The target is a bacterial tRNA-specific adenosine deaminase, an enzyme that converts adenosine to inosine in transfer RNA. The site combines a helix late in its sequence with several neighboring loops, and the design is a helical minibinder of 66 residues.

Target sequence: MGIALEQARAAGAAGDVPVGAAIAIDGQLVATGRNRRQATGDPTAHAEIEALRAAARRVGNWRVEGTLYVTQEPCPMCAGALVNARVRRLVYGCDNPKAGAVRTLYAIPTDGRLNHRVEVVGGVRAGECGALLTAFFEALRARKAAARTAGGEAVPPGRHDETDTER

Starting binder: LVELWRSMSDEQLDELAAAIRRAIAENAGRGDPLLDARLWGILPYLAAYQYFGPEDEEAFNDAMSQ

Nothing here comes from binding measurements; every structure and outcome is a prediction.

The binder's third helix lies against the target's Thr134 and Phe137 and the loop around Asp95, while its tail reaches toward the target's Asn35 and His46. Each step mutates the running best, initially the starting design, and is compared with it.

## Step 1: A37R+P44Y

According to the structural model, A37R+P44Y decreases binding. The binder's Ala37 originally sits against the target's Cys94 and shares a backbone hydrogen bond with Asp95, while its Pro44 touches Leu133 and Thr134. The variant cannot be placed reliably, so either larger side chain could be responsible.

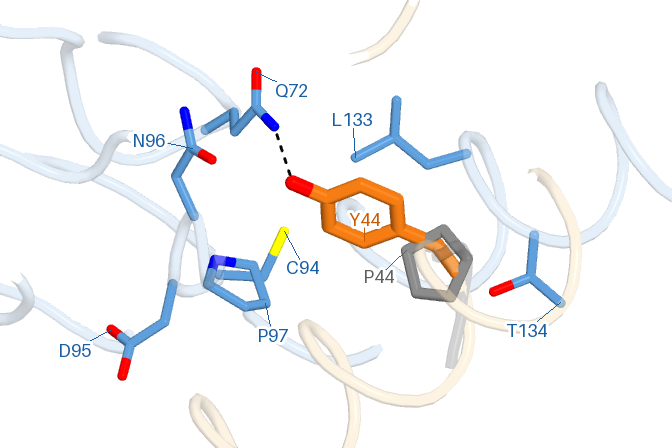
P44Y near the target's Cys94, Leu133 and Thr134, with the old side chain gray, the new one orange and target residues blue. Throughout, dashed lines are the polar contacts of just the one model drawn; the text counts only contacts that most of the models share.

## Step 2: L34Q+P44L

Set against the running best, L34Q+P44L is predicted to bind about equally well. Gln34 adds a hydrogen bond to the target's Arg103 but gives up leucine's contact with Gly122. Leu44 keeps proline's partners and also reaches the target's Cys94. Gains and losses may cancel, and neither mutation is kept.

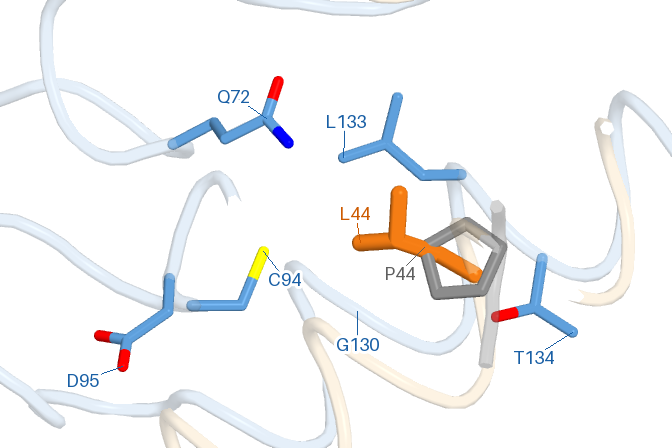
P44L beside the target's Cys94, Leu133 and Thr134.

## Step 3: G41Y+Q50W

The computed binding verdict for G41Y+Q50W is much worse. The binder's Gly41 only grazes the target's Cys94, Asp95 and Pro97, and its Gln50 rests on Arg141. No dependable bound structure emerges. A ring may not fit where glycine faces that loop, though the tryptophan could also be at fault.

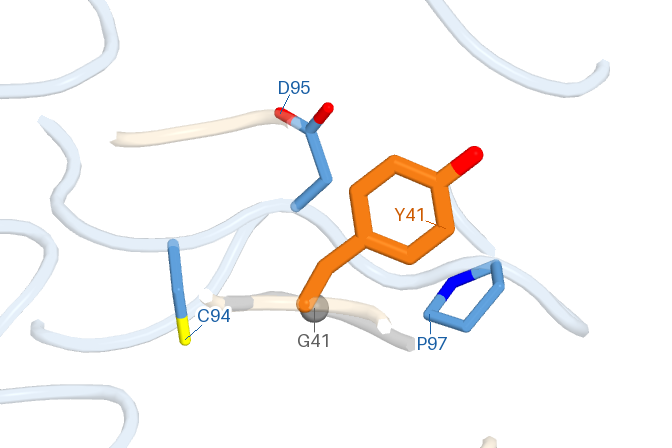
G41Y facing the target's Cys94, Asp95 and Pro97.

## Step 4: A63V+Q66E

In the model, A63V+Q66E leaves binding essentially unaffected. Val63 touches the target's Phe137, as alanine does. Glu66 retains glutamine's hydrogen bonds to the target's Asn35 and His46, and leans on His46 instead of Arg37. Its negative charge finds no salt bridge.

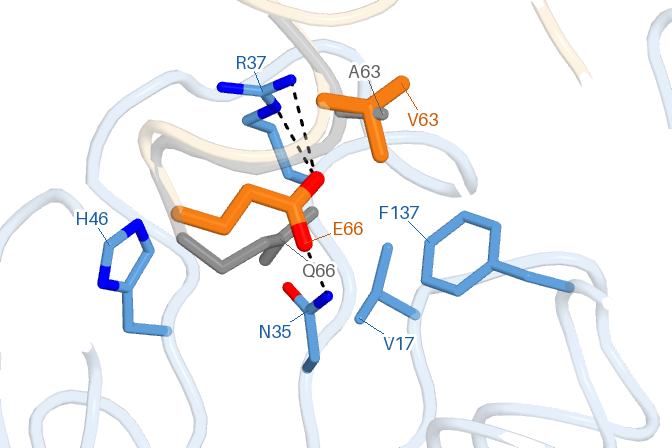
A63V+Q66E among the target's Val17, Asn35, Arg37, His46 and Phe137.

## Step 5: D10Y+R21N

The D10Y+R21N variant is expected to bind more weakly than the running best. In the binder's second helix, Asp10 pairs with the target's Arg141 and Arg21 with its Glu138. Neutral replacements cannot form these salt bridges, which plausibly explains the loss, although the variant's placement is too uncertain to confirm it.

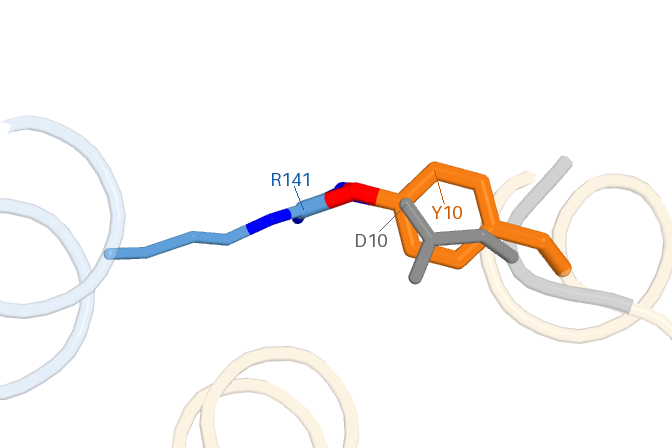
D10Y near the target's Arg141.

## Step 6: Q50M

For Q50M, the predicted verdict is steady. Methionine lies against the target's Arg141 just as glutamine does. Elsewhere, the binder's tail shifts its contacts and its Asp10 loses the salt bridge to Arg141. The starting design remains the running best.

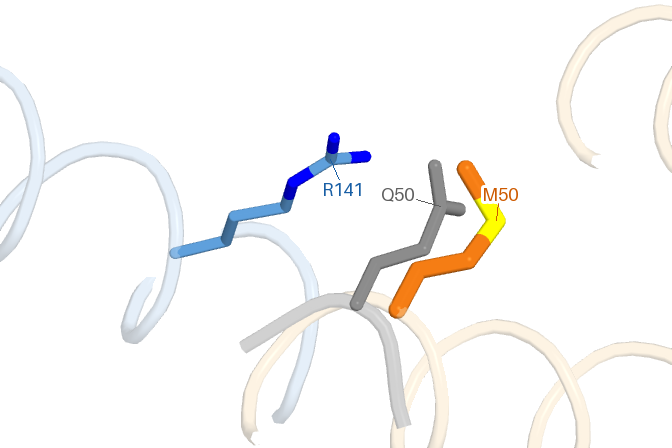
Q50M against the target's Arg141.

## Step 7: P44Y

According to the model, P44Y alone increases binding. Tyrosine preserves proline's contacts with the target's Leu133 and Thr134, extends to Cys94 and Pro97, and hydrogen bonds to Gln72 and the Asp95 backbone. A ring tipped with a hydroxyl appears to suit this partly greasy, partly polar gap. P44Y is carried forward, and the result casts suspicion on A37R in step 1.

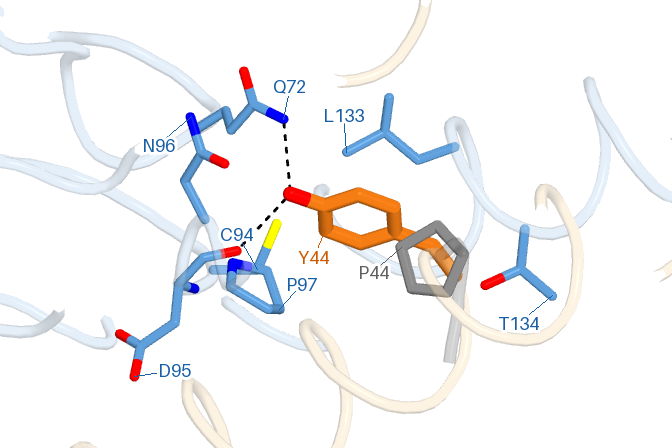
P44Y among the target's Gln72, Cys94, Asp95, Pro97, Leu133 and Thr134.

## Step 8: Y44N+A63V

Compared with the running best, Y44N+A63V is a weaker predicted binder. Asn44 touches only the target's Leu133, losing tyrosine's hydrogen bonds and wider reach, while Val63 picks up Phe137. Since A63V was part of a neutral pair earlier, the short, polar asparagine is the likelier cause.

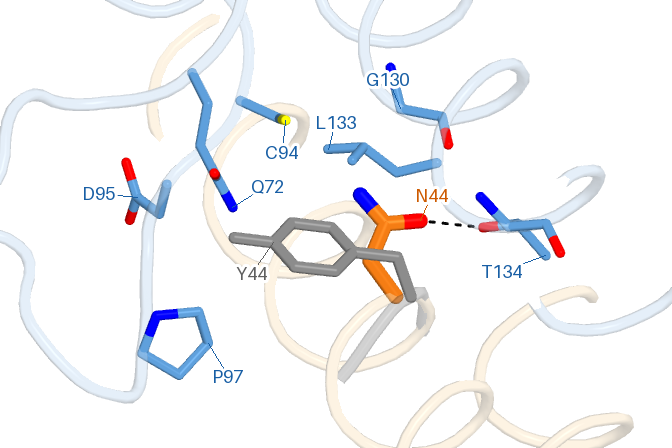
Y44N near the target's Gln72, Pro97 and Leu133.

## Step 9: Y45M+Q66R

The modelled binding verdict for Y45M+Q66R is improved. Met45 covers the target's Pro97 and Lys98, as tyrosine does. The larger change is at the binder's tip, where Gln66 has contacts with the target's Arg37 and His46. Arg66 keeps these, adds Val19 and Asn35, forms a salt bridge with Glu48, and hydrogen bonds to Gln72 and the Glu73 backbone.

A long, positive side chain rich in hydrogen bond donors seems well matched to this acidic pocket, though the mutations are not tested separately. Both are carried forward.

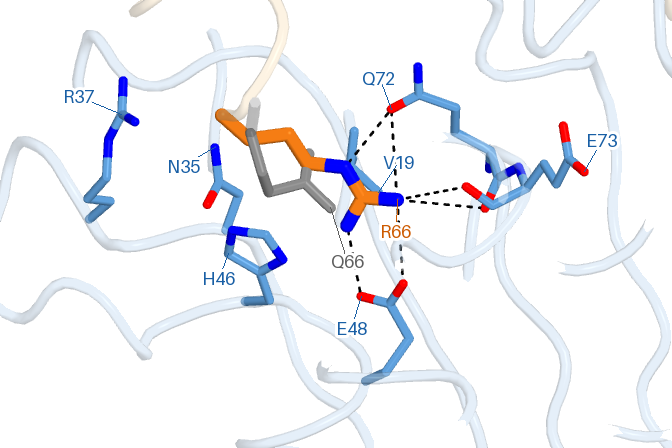
Q66R among the target's Asn35, His46, Glu48, Gln72 and Glu73.

## Step 10: L34E+A63W

The model finds binding largely unchanged by L34E+A63W. Glu34 forms a salt bridge with the target's Arg103 but leaves Gly122. Trp63 spreads beyond alanine's partner, the target's Phe137, to Val17, Gln38, Phe136 and Pro157. The added contacts bring no clear benefit, and the pair is dropped.

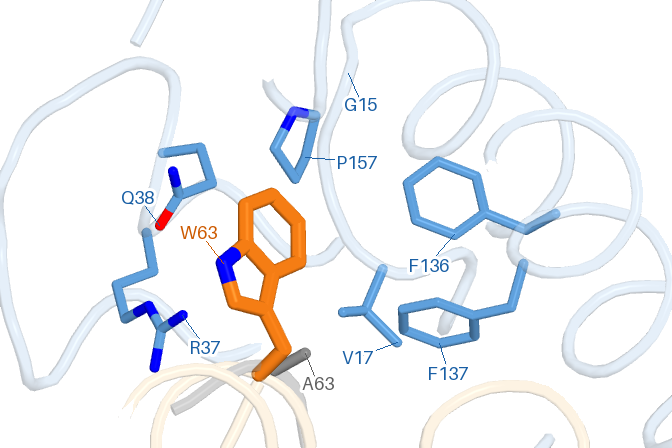
A63W beside the target's Val17, Gln38, Phe136, Phe137 and Pro157.

## Step 11: N61D

The N61D variant is predicted to match the running best. A hydrogen bond to the target's Lys98 becomes a salt bridge, while the binder's Arg66 loses its bond to the Gln72 backbone. Charged groups pay to shed water, which may offset the attraction. Asn61 stays.

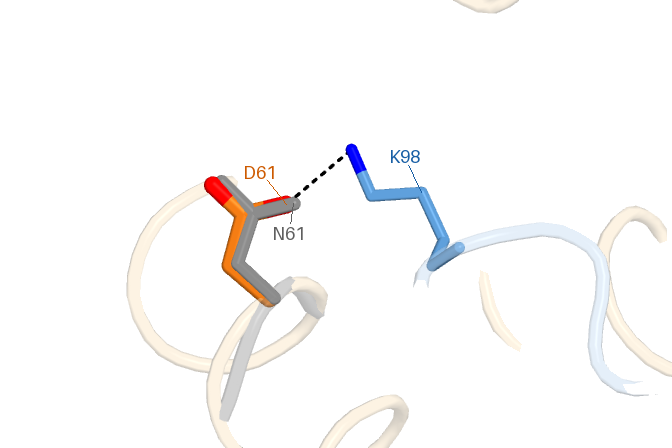
N61D next to the target's Lys98.

## Step 12: A37I+R66K

For A37I+R66K, the computed verdict is much worse, and the binder has no trustworthy placement. Isoleucine puts a branched side chain where alanine nestles against the target's Cys94. Lysine keeps the charge that pairs with the target's Glu48 but cannot reproduce arginine's fan of hydrogen bonds. Either change could matter.

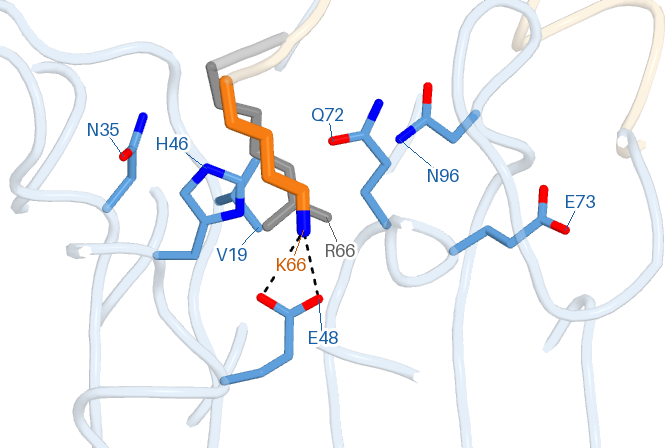
R66K near the target's His46, Glu48, Gln72 and Glu73.

## Step 13: A47G+F52I

According to the model, A47G+F52I decreases binding. The binder's Ala47 loses its contact with the target's Thr134, and replacing its Phe52 removes a ring from Phe137. Both new residues hardly reach the target. Thinner packing is a likely explanation, and glycine may also loosen the helix.

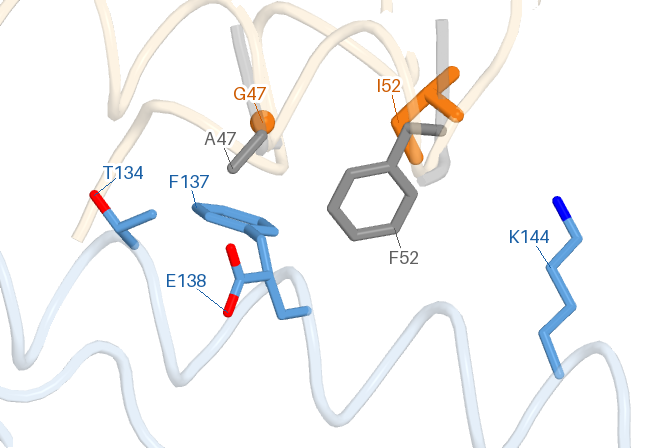
A47G+F52I near the target's Thr134, Phe137 and Lys144.

## Step 14: L1E+Q50M

Set against the running best, L1E+Q50M is a stronger predicted binder. Neither residue at position 1 makes lasting contact with the target, and Met50 simply takes glutamine's place on Arg141. Meanwhile, the binder's Tyr44 leaves the target's Gln72 and Cys94 for Phe137. These contacts do not clearly explain the gain, and Q50M alone was neutral earlier. Both mutations are carried forward.

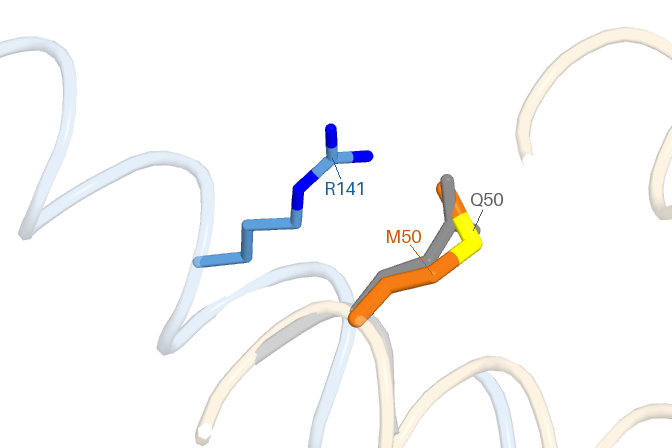
Q50M alongside the target's Arg141.

## Step 15: Y44A

The predicted binding verdict for Y44A is steady. Tyrosine now touches only the target's Leu133 and Phe137, and alanine retains Leu133. With the hydrogen bonds of step 7 already gone, the ring seems to contribute less in this setting. Tyr44 nevertheless stays in the running best.

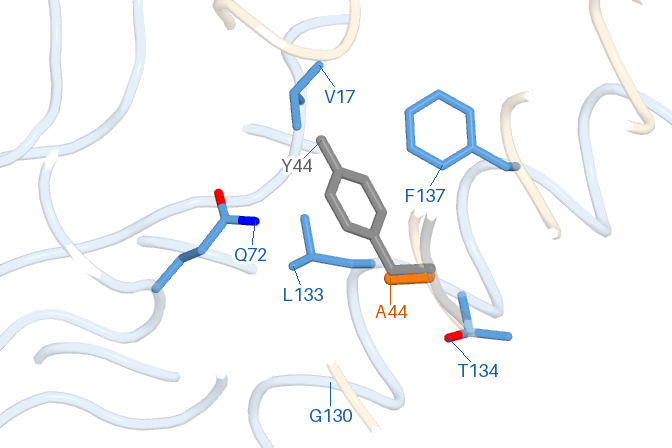
Y44A near the target's Leu133 and Phe137.

## Step 16: Y51D

In the model, Y51D sharply decreases binding. Tyrosine lies across the target's Leu140, Arg141, Lys144 and Arg159. Aspartate loses Arg159, but gains a salt bridge with Lys144 and a hydrogen bond to the Arg141 backbone. Despite its positive charge, this patch apparently prefers a broad ring covering the leucine and the greasy stems of the basic side chains.

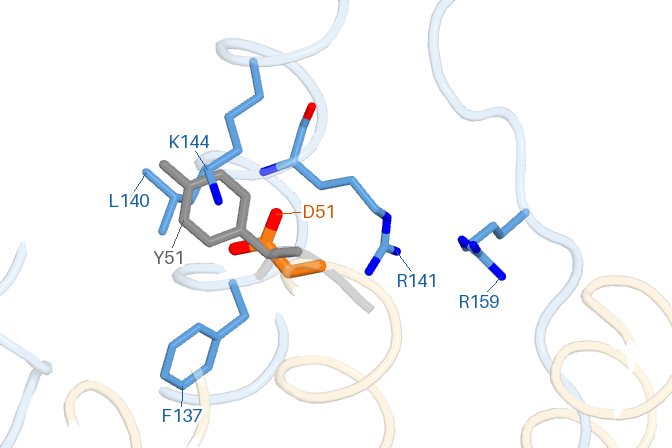
Y51D among the target's Leu140, Arg141, Lys144 and Arg159.

## Step 17: L43Y

The L43Y variant is expected to bind far more weakly than the running best. Both side chains touch the target's Thr134, but the binder's Arg21 loses its salt bridge with Glu138, and its Tyr44 swings from Phe137 back to Gln72. The bulkier ring may disturb how the helices sit, although the local contact does not explain so large a loss.

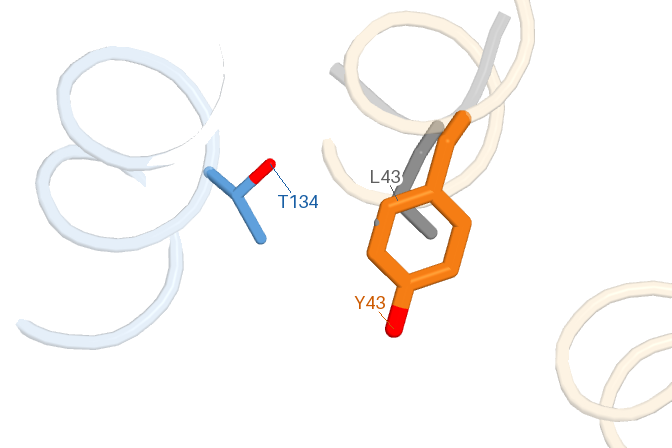
L43Y beside the target's Thr134.

## Step 18: A37Y

For A37Y, the modelled verdict is much worse. Tyrosine reaches the target's Arg103, Gly123 and Ala126, but alanine's Cys94 contact and backbone hydrogen bond to Asp95 disappear. The binder's Pro33 and Leu34 also lose contacts. This single mutation suggests that bulk here pries the start of the third helix away from the target.

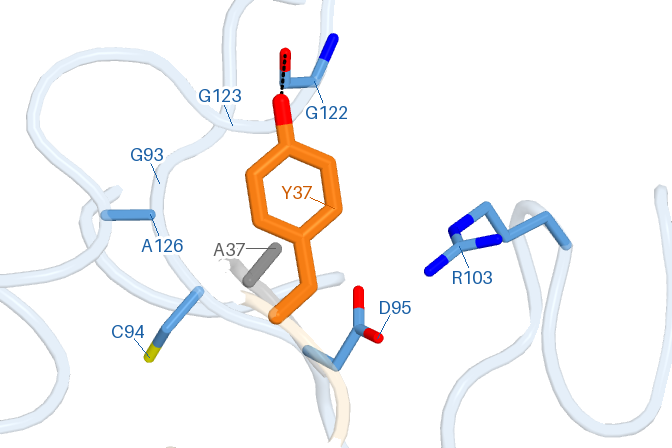
A37Y near the target's Cys94, Asp95, Arg103, Gly123 and Ala126.

## Step 19: A37R+A47L

According to the model, A37R+A47L greatly decreases binding. Arg37 in the binder gains a salt bridge with the target's Asp95, but loses the backbone bond and Cys94 contact and approaches the like-charged Arg103. Leu47 keeps the target's Thr134 and adds Glu138. The binder's Pro33 and Leu34 again lose contacts, pointing to crowding at position 37, though A47L may contribute.

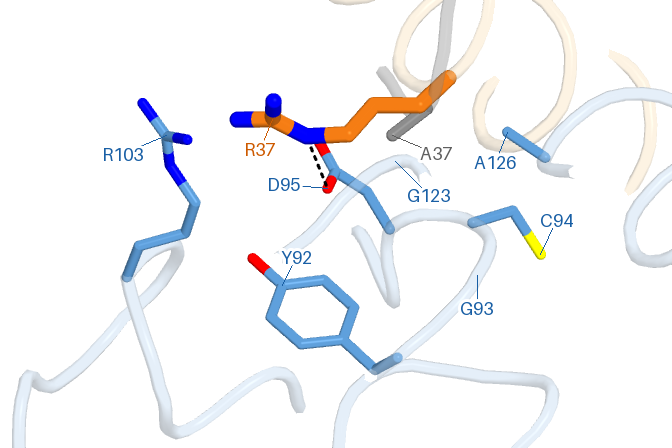
A37R near the target's Cys94, Asp95, Arg103 and Gly123.

## The best design

The overall best comes from step 14 and carries L1E+P44Y+Y45M+Q50M+Q66R. It is predicted to bind far better than the starting design, with a confidently modelled interface.

Final binder: EVELWRSMSDEQLDELAAAIRRAIAENAGRGDPLLDARLWGILYMLAAYMYFGPEDEEAFNDAMSR

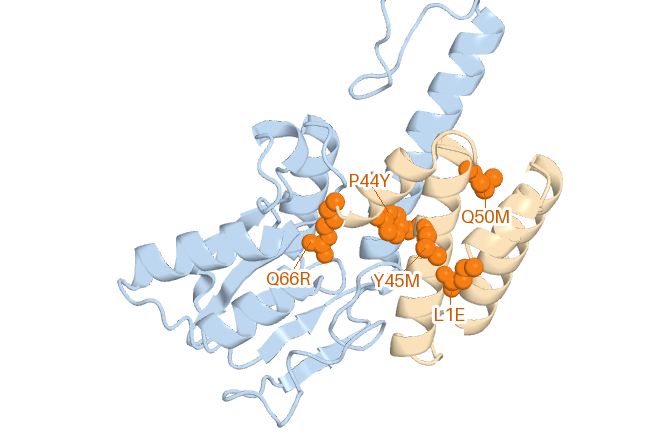
The whole final complex, with the target pale blue, the binder pale orange and side chains that differ from the start as orange spheres.

## What this target wants

The predictions favor a third helix that sits close to the target. Binder position 37 should stay small, preserving its backbone bond to the target's Asp95: every variant with a larger residue there fares worse. Position 51 favors tyrosine over aspartate against the target's Leu140 and its basic neighbors, and position 43 favors leucine over tyrosine against Thr134. Paired mutations give weaker support for keeping the binder's Gly41, Ala47 and Phe52.

At the tail, the predictions favor arginine at position 66, reaching the target's Glu48, Gln72 and Glu73, although its gain arrives together with Met45. The second helix appears to benefit from charges complementary to the target's Glu138 and Arg141. Tyrosine at binder position 44 helps when introduced, but alanine later does as well, and positions 34, 61 and 63 tolerate the changes tried.

The main things to avoid are bulk where the binder approaches the target's Cys94 and Asp95, and giving up close packing for a salt bridge.